User: The target is a helix-turn-helix transcriptional regulator from Lactobacillaceae.

Target sequence: MPDKLGSYLRELRGKESLRDVSKRTNGKISHSYISDLEKGVSRRGNKISPSPETLKVLSKVYNTDYDKLMKLAGYSDKDYKKKYVDLADDDVVMSYEGKPIPPEDLEIMRRFFRGGKNDK

Starting binder: SYSLEAIFGGDPDNSAYVLYDFADEAAEDPELARELEQLADNIAKNKNKIKKYIYPMYKLTLRYVKFMMAKQ

Modelled complex:
């Protein structure tokens, strides 16, 4: 079936490249994720739907109505309170079963991603 | 360039796709690329269990970073 959210996201992007949209999210959203969201199916062919947090980021980048994206994604008014974004409140970098990522490894990764300059 | 928050935060599907992107960039190291894709597949299949994958995500991301730094 045609994916109404995906078609709308494709329309919003227009002539802008997937990589440029990803850059405008400050690197928070993968460009290939945006591509498959537009198609409505995952890399493995499964139905795919973004989290409310991802929709919020995209609504800001595209300067469009967040509630419209939520409805197109199939969220109801009750789903705003169902904490589909509980994944966003995870301290995943800070709490891995009570064991933090070693600071020296974290710094290596931060410097690489900061120093990559893909945003400029 | 992706933020660490893109890798470890928010949306497990986005996290998986970041790992798919890393695998594409690491094609010259087929074993690393395969491990990255397999982890991404596992995350995508088991989104409600994302916390169980944080340690593998950290280890493979660090391996990817070191591979990319050595490639220069």
């Amino acid at each position: 079936m045609p994916d109404k959210l995906g078609s709308y996201l494709r329309e919003l992007r227009g002539k802008e490249s997937l990589r440029d949209v990803s850059k405008r999210t400050n690197g928070k959203i993968s460009h290939s994720y945006i591509s498959d969201l537009e198609k409505g199916v995952s890399r493995r062919g499964n139905k795919i739907s973004p989290s409310p947090e991802t929709l919020k980021v995209l609504s800001k980048v595209y300067n469009t109505d967040y509630d419209k994206l939520m409805k197109l994604a199939g969220y109801s008014d009750k789903d705003y309170k169902k904490k589909y974004v509980d994944l966003a409140d995870d301290d995943v970098v800070m709490s891995y079963e009570g064991k933090p990522i070693p600071p020296e490894d974290l710094e290596i990764m931060r410097r690489f991603f900061r120093g990559g300059k893909n945003d400029k | 360039s992706y933020s660490l928050e893109a890798i470890f935060g928010g949306d497990p599907d986005n996290s998986a796709y970041v790992l798919y992107d890393f695998a594409d960039e690491a094609a010259e190291d087929p074993e690393l690329a395969r491990e990255l894709e397999q982890l991404a597949d596992n995350i995508a299949k088991n989104k409600n269990k994302i916390k169980k994958y944080i340690y593998p995500m950290y280890k493979l991301t660090l391996r990817y970073v070191k591979f990319m730094m050595a490639k220069q």

Model: All structures and binding effects discussed here are computed predictions, not measurements.

User: The first trial changes the binder's F to M at position 8 and Y to F at position 55. What happens?

Model: The pair is predicted to impair binding. In helix 1, M8 reaches target I101, whereas F8 has no steady partner. In helix 4, position 55 loses target Y96, and binder Y2 and L4 also shed contacts. These losses may outweigh the gain, though neither change is isolated.

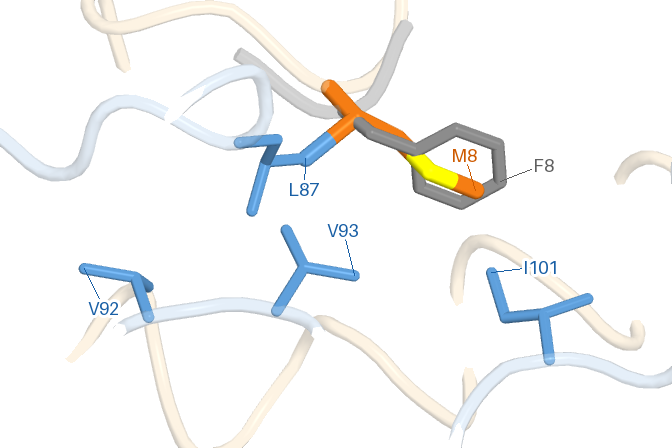
F to M at position 8, with the old side chain gray, the new one orange, and target L87, V92, V93 and I101 blue. In every panel, a dashed line is a polar contact in that particular model; some don't hold up in repeat predictions, and the text doesn't count them.

User: What about A to Q at position 6?

Model: Predicted affinity is much lower. Glutamine keeps alanine's contact with target K28 and adds G27, but binder Y2 loses its hydrogen bonds to target H31, and binder E5 approaches the like-charged target D86. The longer side chain may displace the binder's N-terminus.

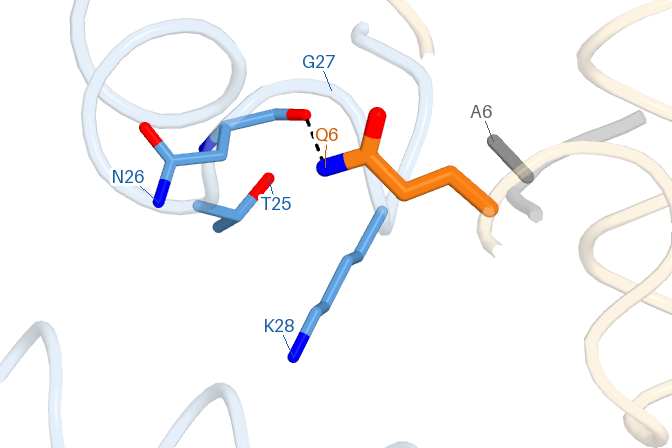
A to Q at position 6, beside target G27 and K28.

User: And Y to M at position 55?

Model: This is predicted to be tolerated, with no clear gain, so the starting binder remains the working design. Methionine rests against target Y96 as tyrosine does, suggesting that this contact needs no aromatic ring on the binder.

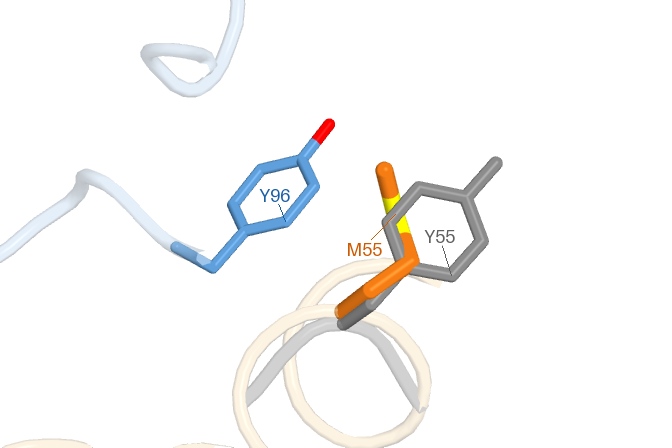
Y to M at position 55, with target Y96.

User: How does Y to A at position 17 fare?

Model: It is predicted to improve binding and enters the working design. From helix 2, tyrosine touches target S32 and Y33 and hydrogen-bonds to target D36 and the R43 backbone. Alanine keeps only S32 and Y33. Lost bonds don't explain a gain, but a small side chain may let the helix settle more comfortably.

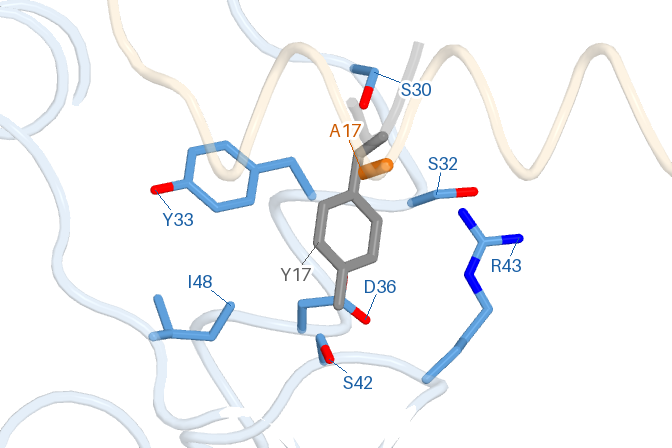
Y to A at position 17, among target S32, Y33, D36 and R43.

User: What about N to Q at position 14 with L to F at position 62?

Model: Predicted affinity is about the same, and neither is kept. Both amides hydrogen-bond to the backbone of target K28 and S30, though glutamine trades the S30 side-chain bond for contact with I29. F62 retains leucine's contacts with target D105 and M109 and adds I108. Small losses elsewhere may offset these additions.

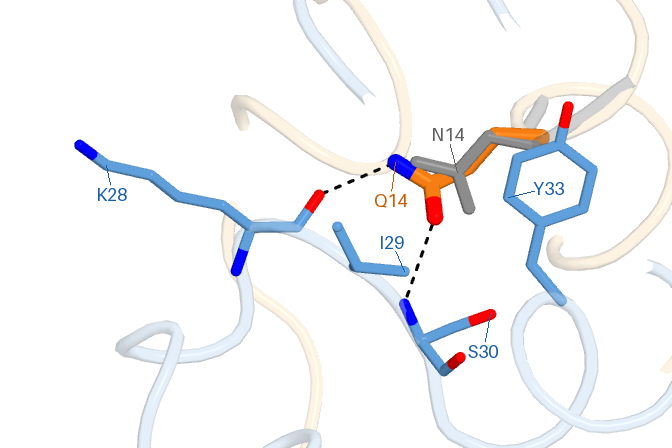
N to Q at position 14, near target K28, I29, S30 and Y33.

User: And E to K at position 5 with D to S at position 11?

Model: The predicted effect is strongly negative. The variant cannot be placed reliably, so its contacts are unknown. In the working design, E5 touches target K28, while loop residue D11 hydrogen-bonds to target Y33, S51 and T54. Serine may be too short to sustain that network, but either change could contribute.

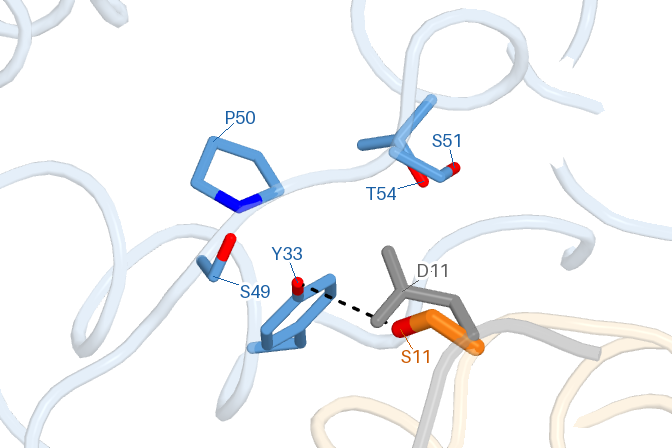
D to S at position 11, with target Y33, S51 and T54.

User: What follows from F to R at position 22 and Y to T at position 64?

Model: Together they are predicted to be very damaging. F22 lies against target F113, which arginine only grazes, and threonine loses Y64's faint contact with target F112. Binder S3 also loses its backbone-to-backbone bond with target G27. Polar replacements probably suit this aromatic patch poorly.

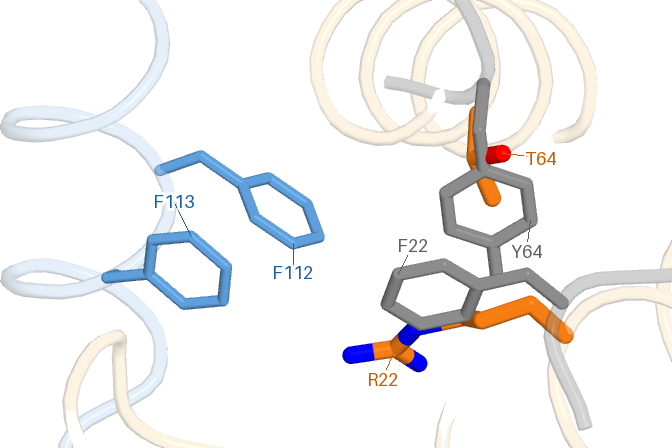
F to R at position 22 and Y to T at position 64, near target F112 and F113.

User: How about Y to F at position 2 with D to E at position 11?

Model: Predicted affinity is lower. Without its hydroxyl, residue 2 keeps target F113 but loses S30 and H31. E11 preserves aspartate's hydrogen bonds. The contacts point toward position 2, although glutamate's extra length could carry its own cost.

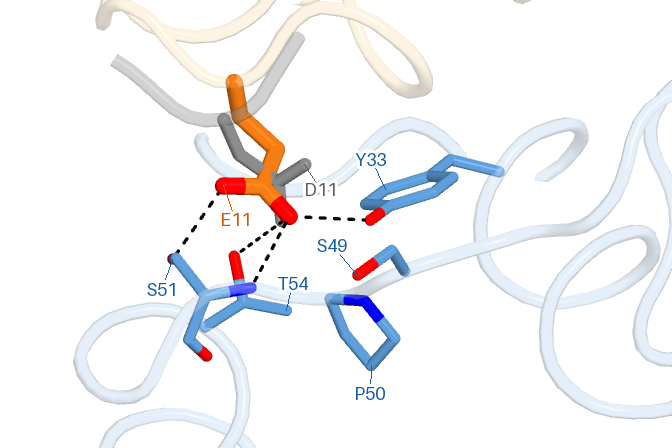
D to E at position 11, beside target Y33, S51 and T54.

User: What if E to K at position 5 comes with N to S at position 48?

Model: The predicted effect is negative. K5 keeps the contact with target K28 and gains a salt bridge to target D86, while loop position 48 has no steady partner either way, so the contacts don't explain the decline. The larger setback when K5 accompanies S11 does hint that D11 matters.

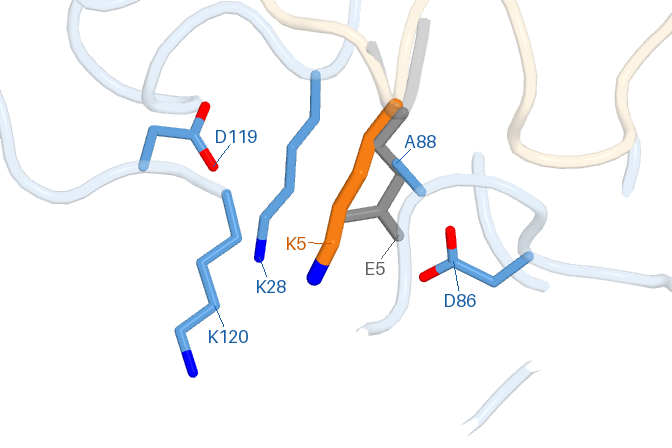
E to K at position 5, near target K28 and D86.

User: And D to S at position 13?

Model: This is predicted to be damaging. Serine still touches target Y33 and hydrogen-bonds to the S49 backbone, but no longer meets I48. Binder E5 also nears the like-charged target D86. Shorter reach may be the problem.

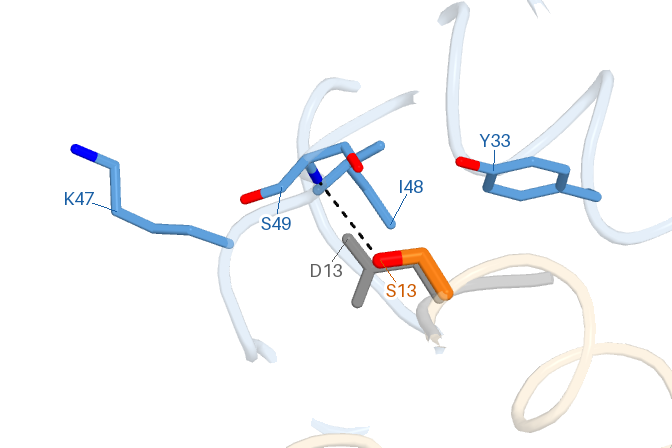
D to S at position 13, with target Y33, I48 and S49.

User: What about E to P at position 5 with M to L at position 68?

Model: The combination is predicted to impair binding. Leucine keeps methionine's contact with target F112, but proline only brushes target K28, glutamate's partner, and A88. Binder L4 also loses target M109. Proline's rigid backbone may reshape the start of helix 1, though its effect is not isolated.

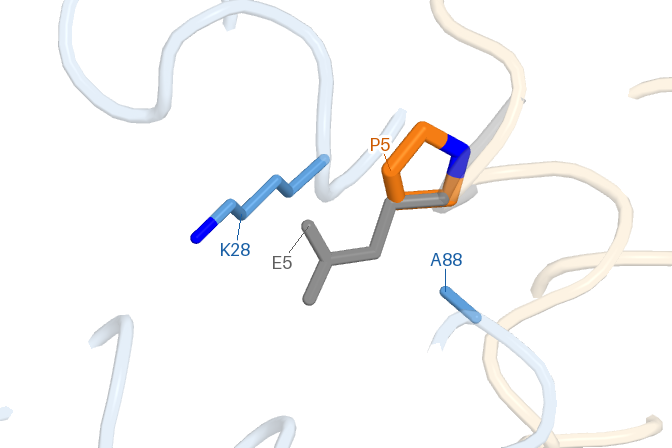
E to P at position 5, beside target K28 and A88.

User: How do A to D at position 44 and V to I at position 65 fare?

Model: They are predicted to be advantageous, and both join the working design. In helix 3, alanine scarcely reaches target N46, whereas aspartate hydrogen-bonds to target S42 and N46. Isoleucine keeps valine's contacts with target M109, F112 and F113 while offering more nonpolar surface. Either change, or both, could supply the gain.

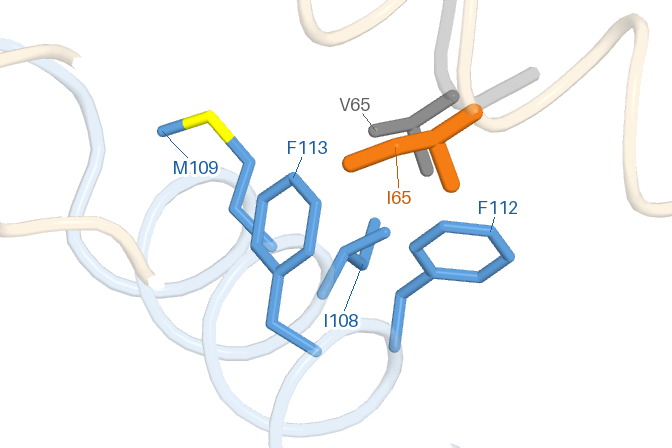
V to I at position 65, among target I108, M109, F112 and F113.

User: And D to S at position 21 with Y to K at position 58?

Model: Predicted affinity is far lower. Serine gives up D21's hydrogen bond to target S32 and salt bridge to target R43. Lysine keeps target I101 but loses tyrosine's contact with P102 and hydrogen bond to D105. Separate patches suffer at once, so the blame cannot be divided.

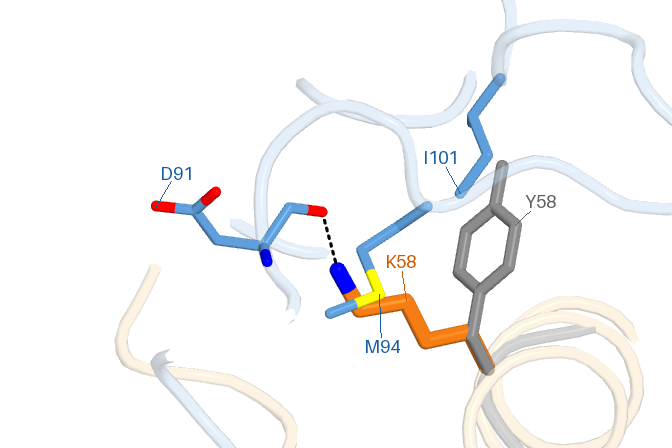
Y to K at position 58, with the old binder overlaid on the new pose, near target D91, M94 and I101.

User: What about S to N at position 3 with D to E at position 41?

Model: The pair is predicted to be damaging. N3 keeps the backbone-to-backbone bond with target G27 and adds contact with K28, but lacks serine's side-chain bond to G27. E41 preserves the salt bridge to target R44. The missing serine bond is a plausible but unproven cause.

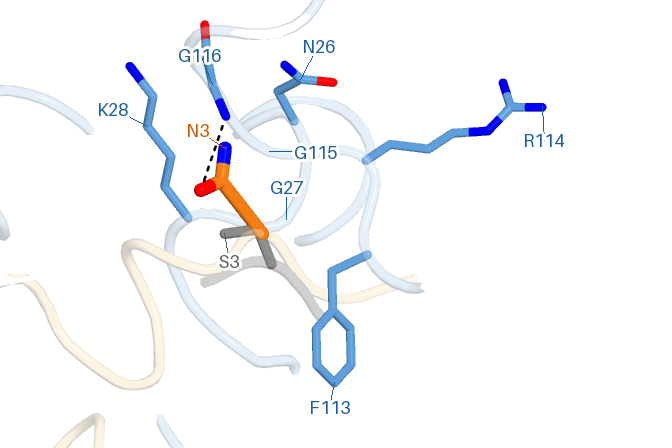
S to N at position 3, with target G27 and K28.

User: What does A to M at position 17 do?

Model: It is predicted to impair binding severely. Methionine touches target S32 and Y33 as alanine does, but binder N14 loses its side-chain bond to target S30, and binder D21 its salt bridge to target R43. Since alanine also outperforms tyrosine, bulk here probably disturbs how helix 2 sits.

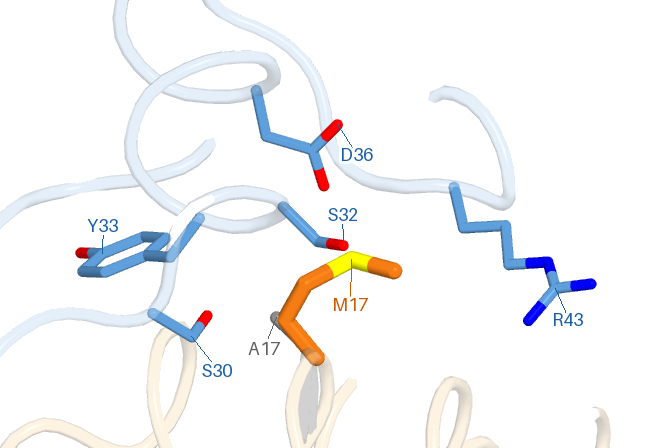
A to M at position 17, near target S30, S32, Y33 and R43.

User: And D to Q at position 13?

Model: The predicted effect is neutral, so D13 stays. Glutamine retains the contacts with target Y33, I48 and S49 and adds a hydrogen bond to the target's K47 backbone. Alongside the serine result, this suggests that reach matters more than charge here.

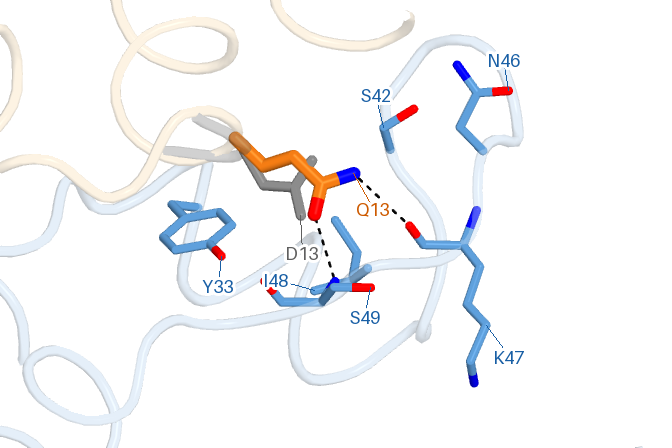
D to Q at position 13, beside target Y33, K47, I48 and S49.

User: How about K to D at position 52?

Model: It is predicted to be tolerated, without benefit, and is not carried forward. Neither residue steadily contacts the target from this spot on helix 4, which probably explains why reversing the charge matters little.

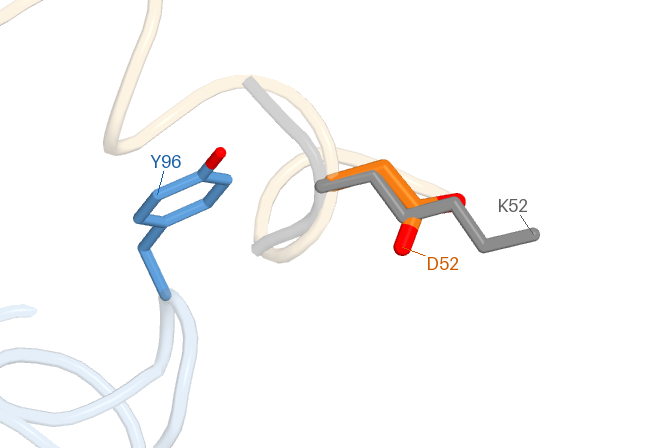
K to D at position 52, with target Y96.

User: What happens with D to L at position 21 and F to M at position 22?

Model: The predicted effect is sharply negative. Leucine touches target H31 but cannot reproduce aspartate's polar bonds to target S32 and R43. Methionine loses phenylalanine's contact with target F113. Both losses may contribute.

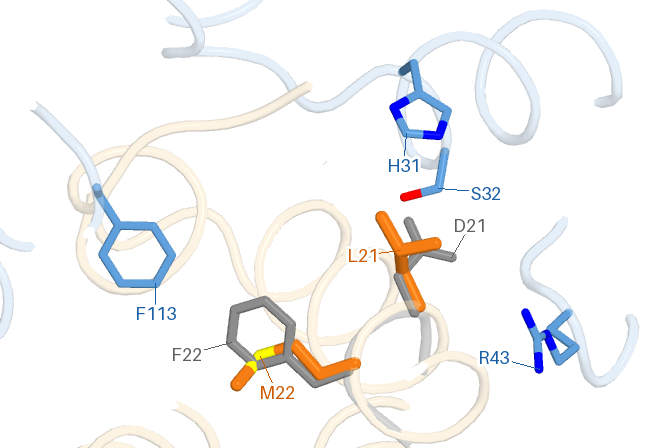
D to L at position 21 and F to M at position 22, among target H31, S32, R43 and F113.

User: And D to Q at position 21?

Model: Predicted affinity is much lower, and the modelled placement is too uncertain to read new contacts from. This trial isolates position 21. Glutamine can hydrogen-bond, but it is longer and uncharged, suggesting that the site by target S32 and R43 favors a short acid.

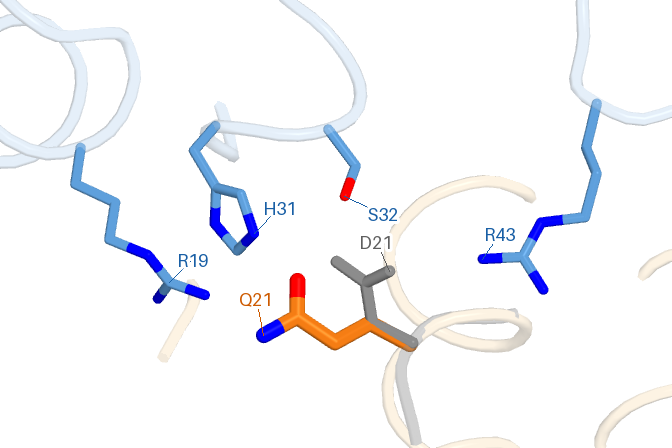
D to Q at position 21, with the variant overlaid on the earlier design's pose, near target H31, S32 and R43.

User: Which design is best overall?

Model: The best carries Y to A at position 17, A to D at position 44 and V to I at position 65. Its predicted affinity is much higher than the starting binder's, and its interface is modelled with confidence.

Final binder: SYSLEAIFGGDPDNSAAVLYDFADEAAEDPELARELEQLADNIDKNKNKIKKYIYPMYKLTLRYIKFMMAKQ

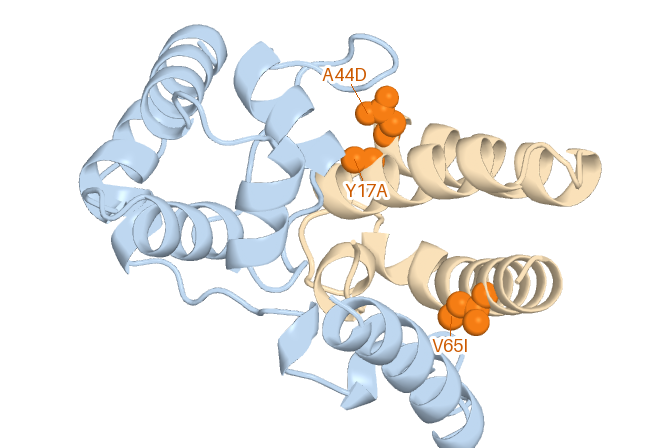
The final complex, with the target pale blue, the binder pale orange, and side chains that differ from the start as orange spheres.

User: What does this target want from a binder?

Model: On the target's polar surface, the predictions favor acidic binder residues: D21 for target S32 and R43, and probably D11 for target Y33, S51 and T54 and D44 for target S42 and N46. Binder D24, E37 and D41 add salt bridges to target R43 or R44. Binder position 17 does best small, while position 13 seems to need the reach of aspartate or glutamine.

Around target M109, F112 and F113, the predictions favor nonpolar side chains such as binder F22, L62, I65 and M68, with binder Y58 linking target I101 and D105. That evidence comes from paired changes, as does the support for binder Y2 and S3, so individual roles are less certain. Binder positions 52 and 55 each tolerate a substitution.

In the binder, the predictions argue against bulk at 17, glutamine at 6, serine at 13, losing the acid at 21 and, more tentatively, replacing the aromatic rings at 22 and 58 with charged side chains.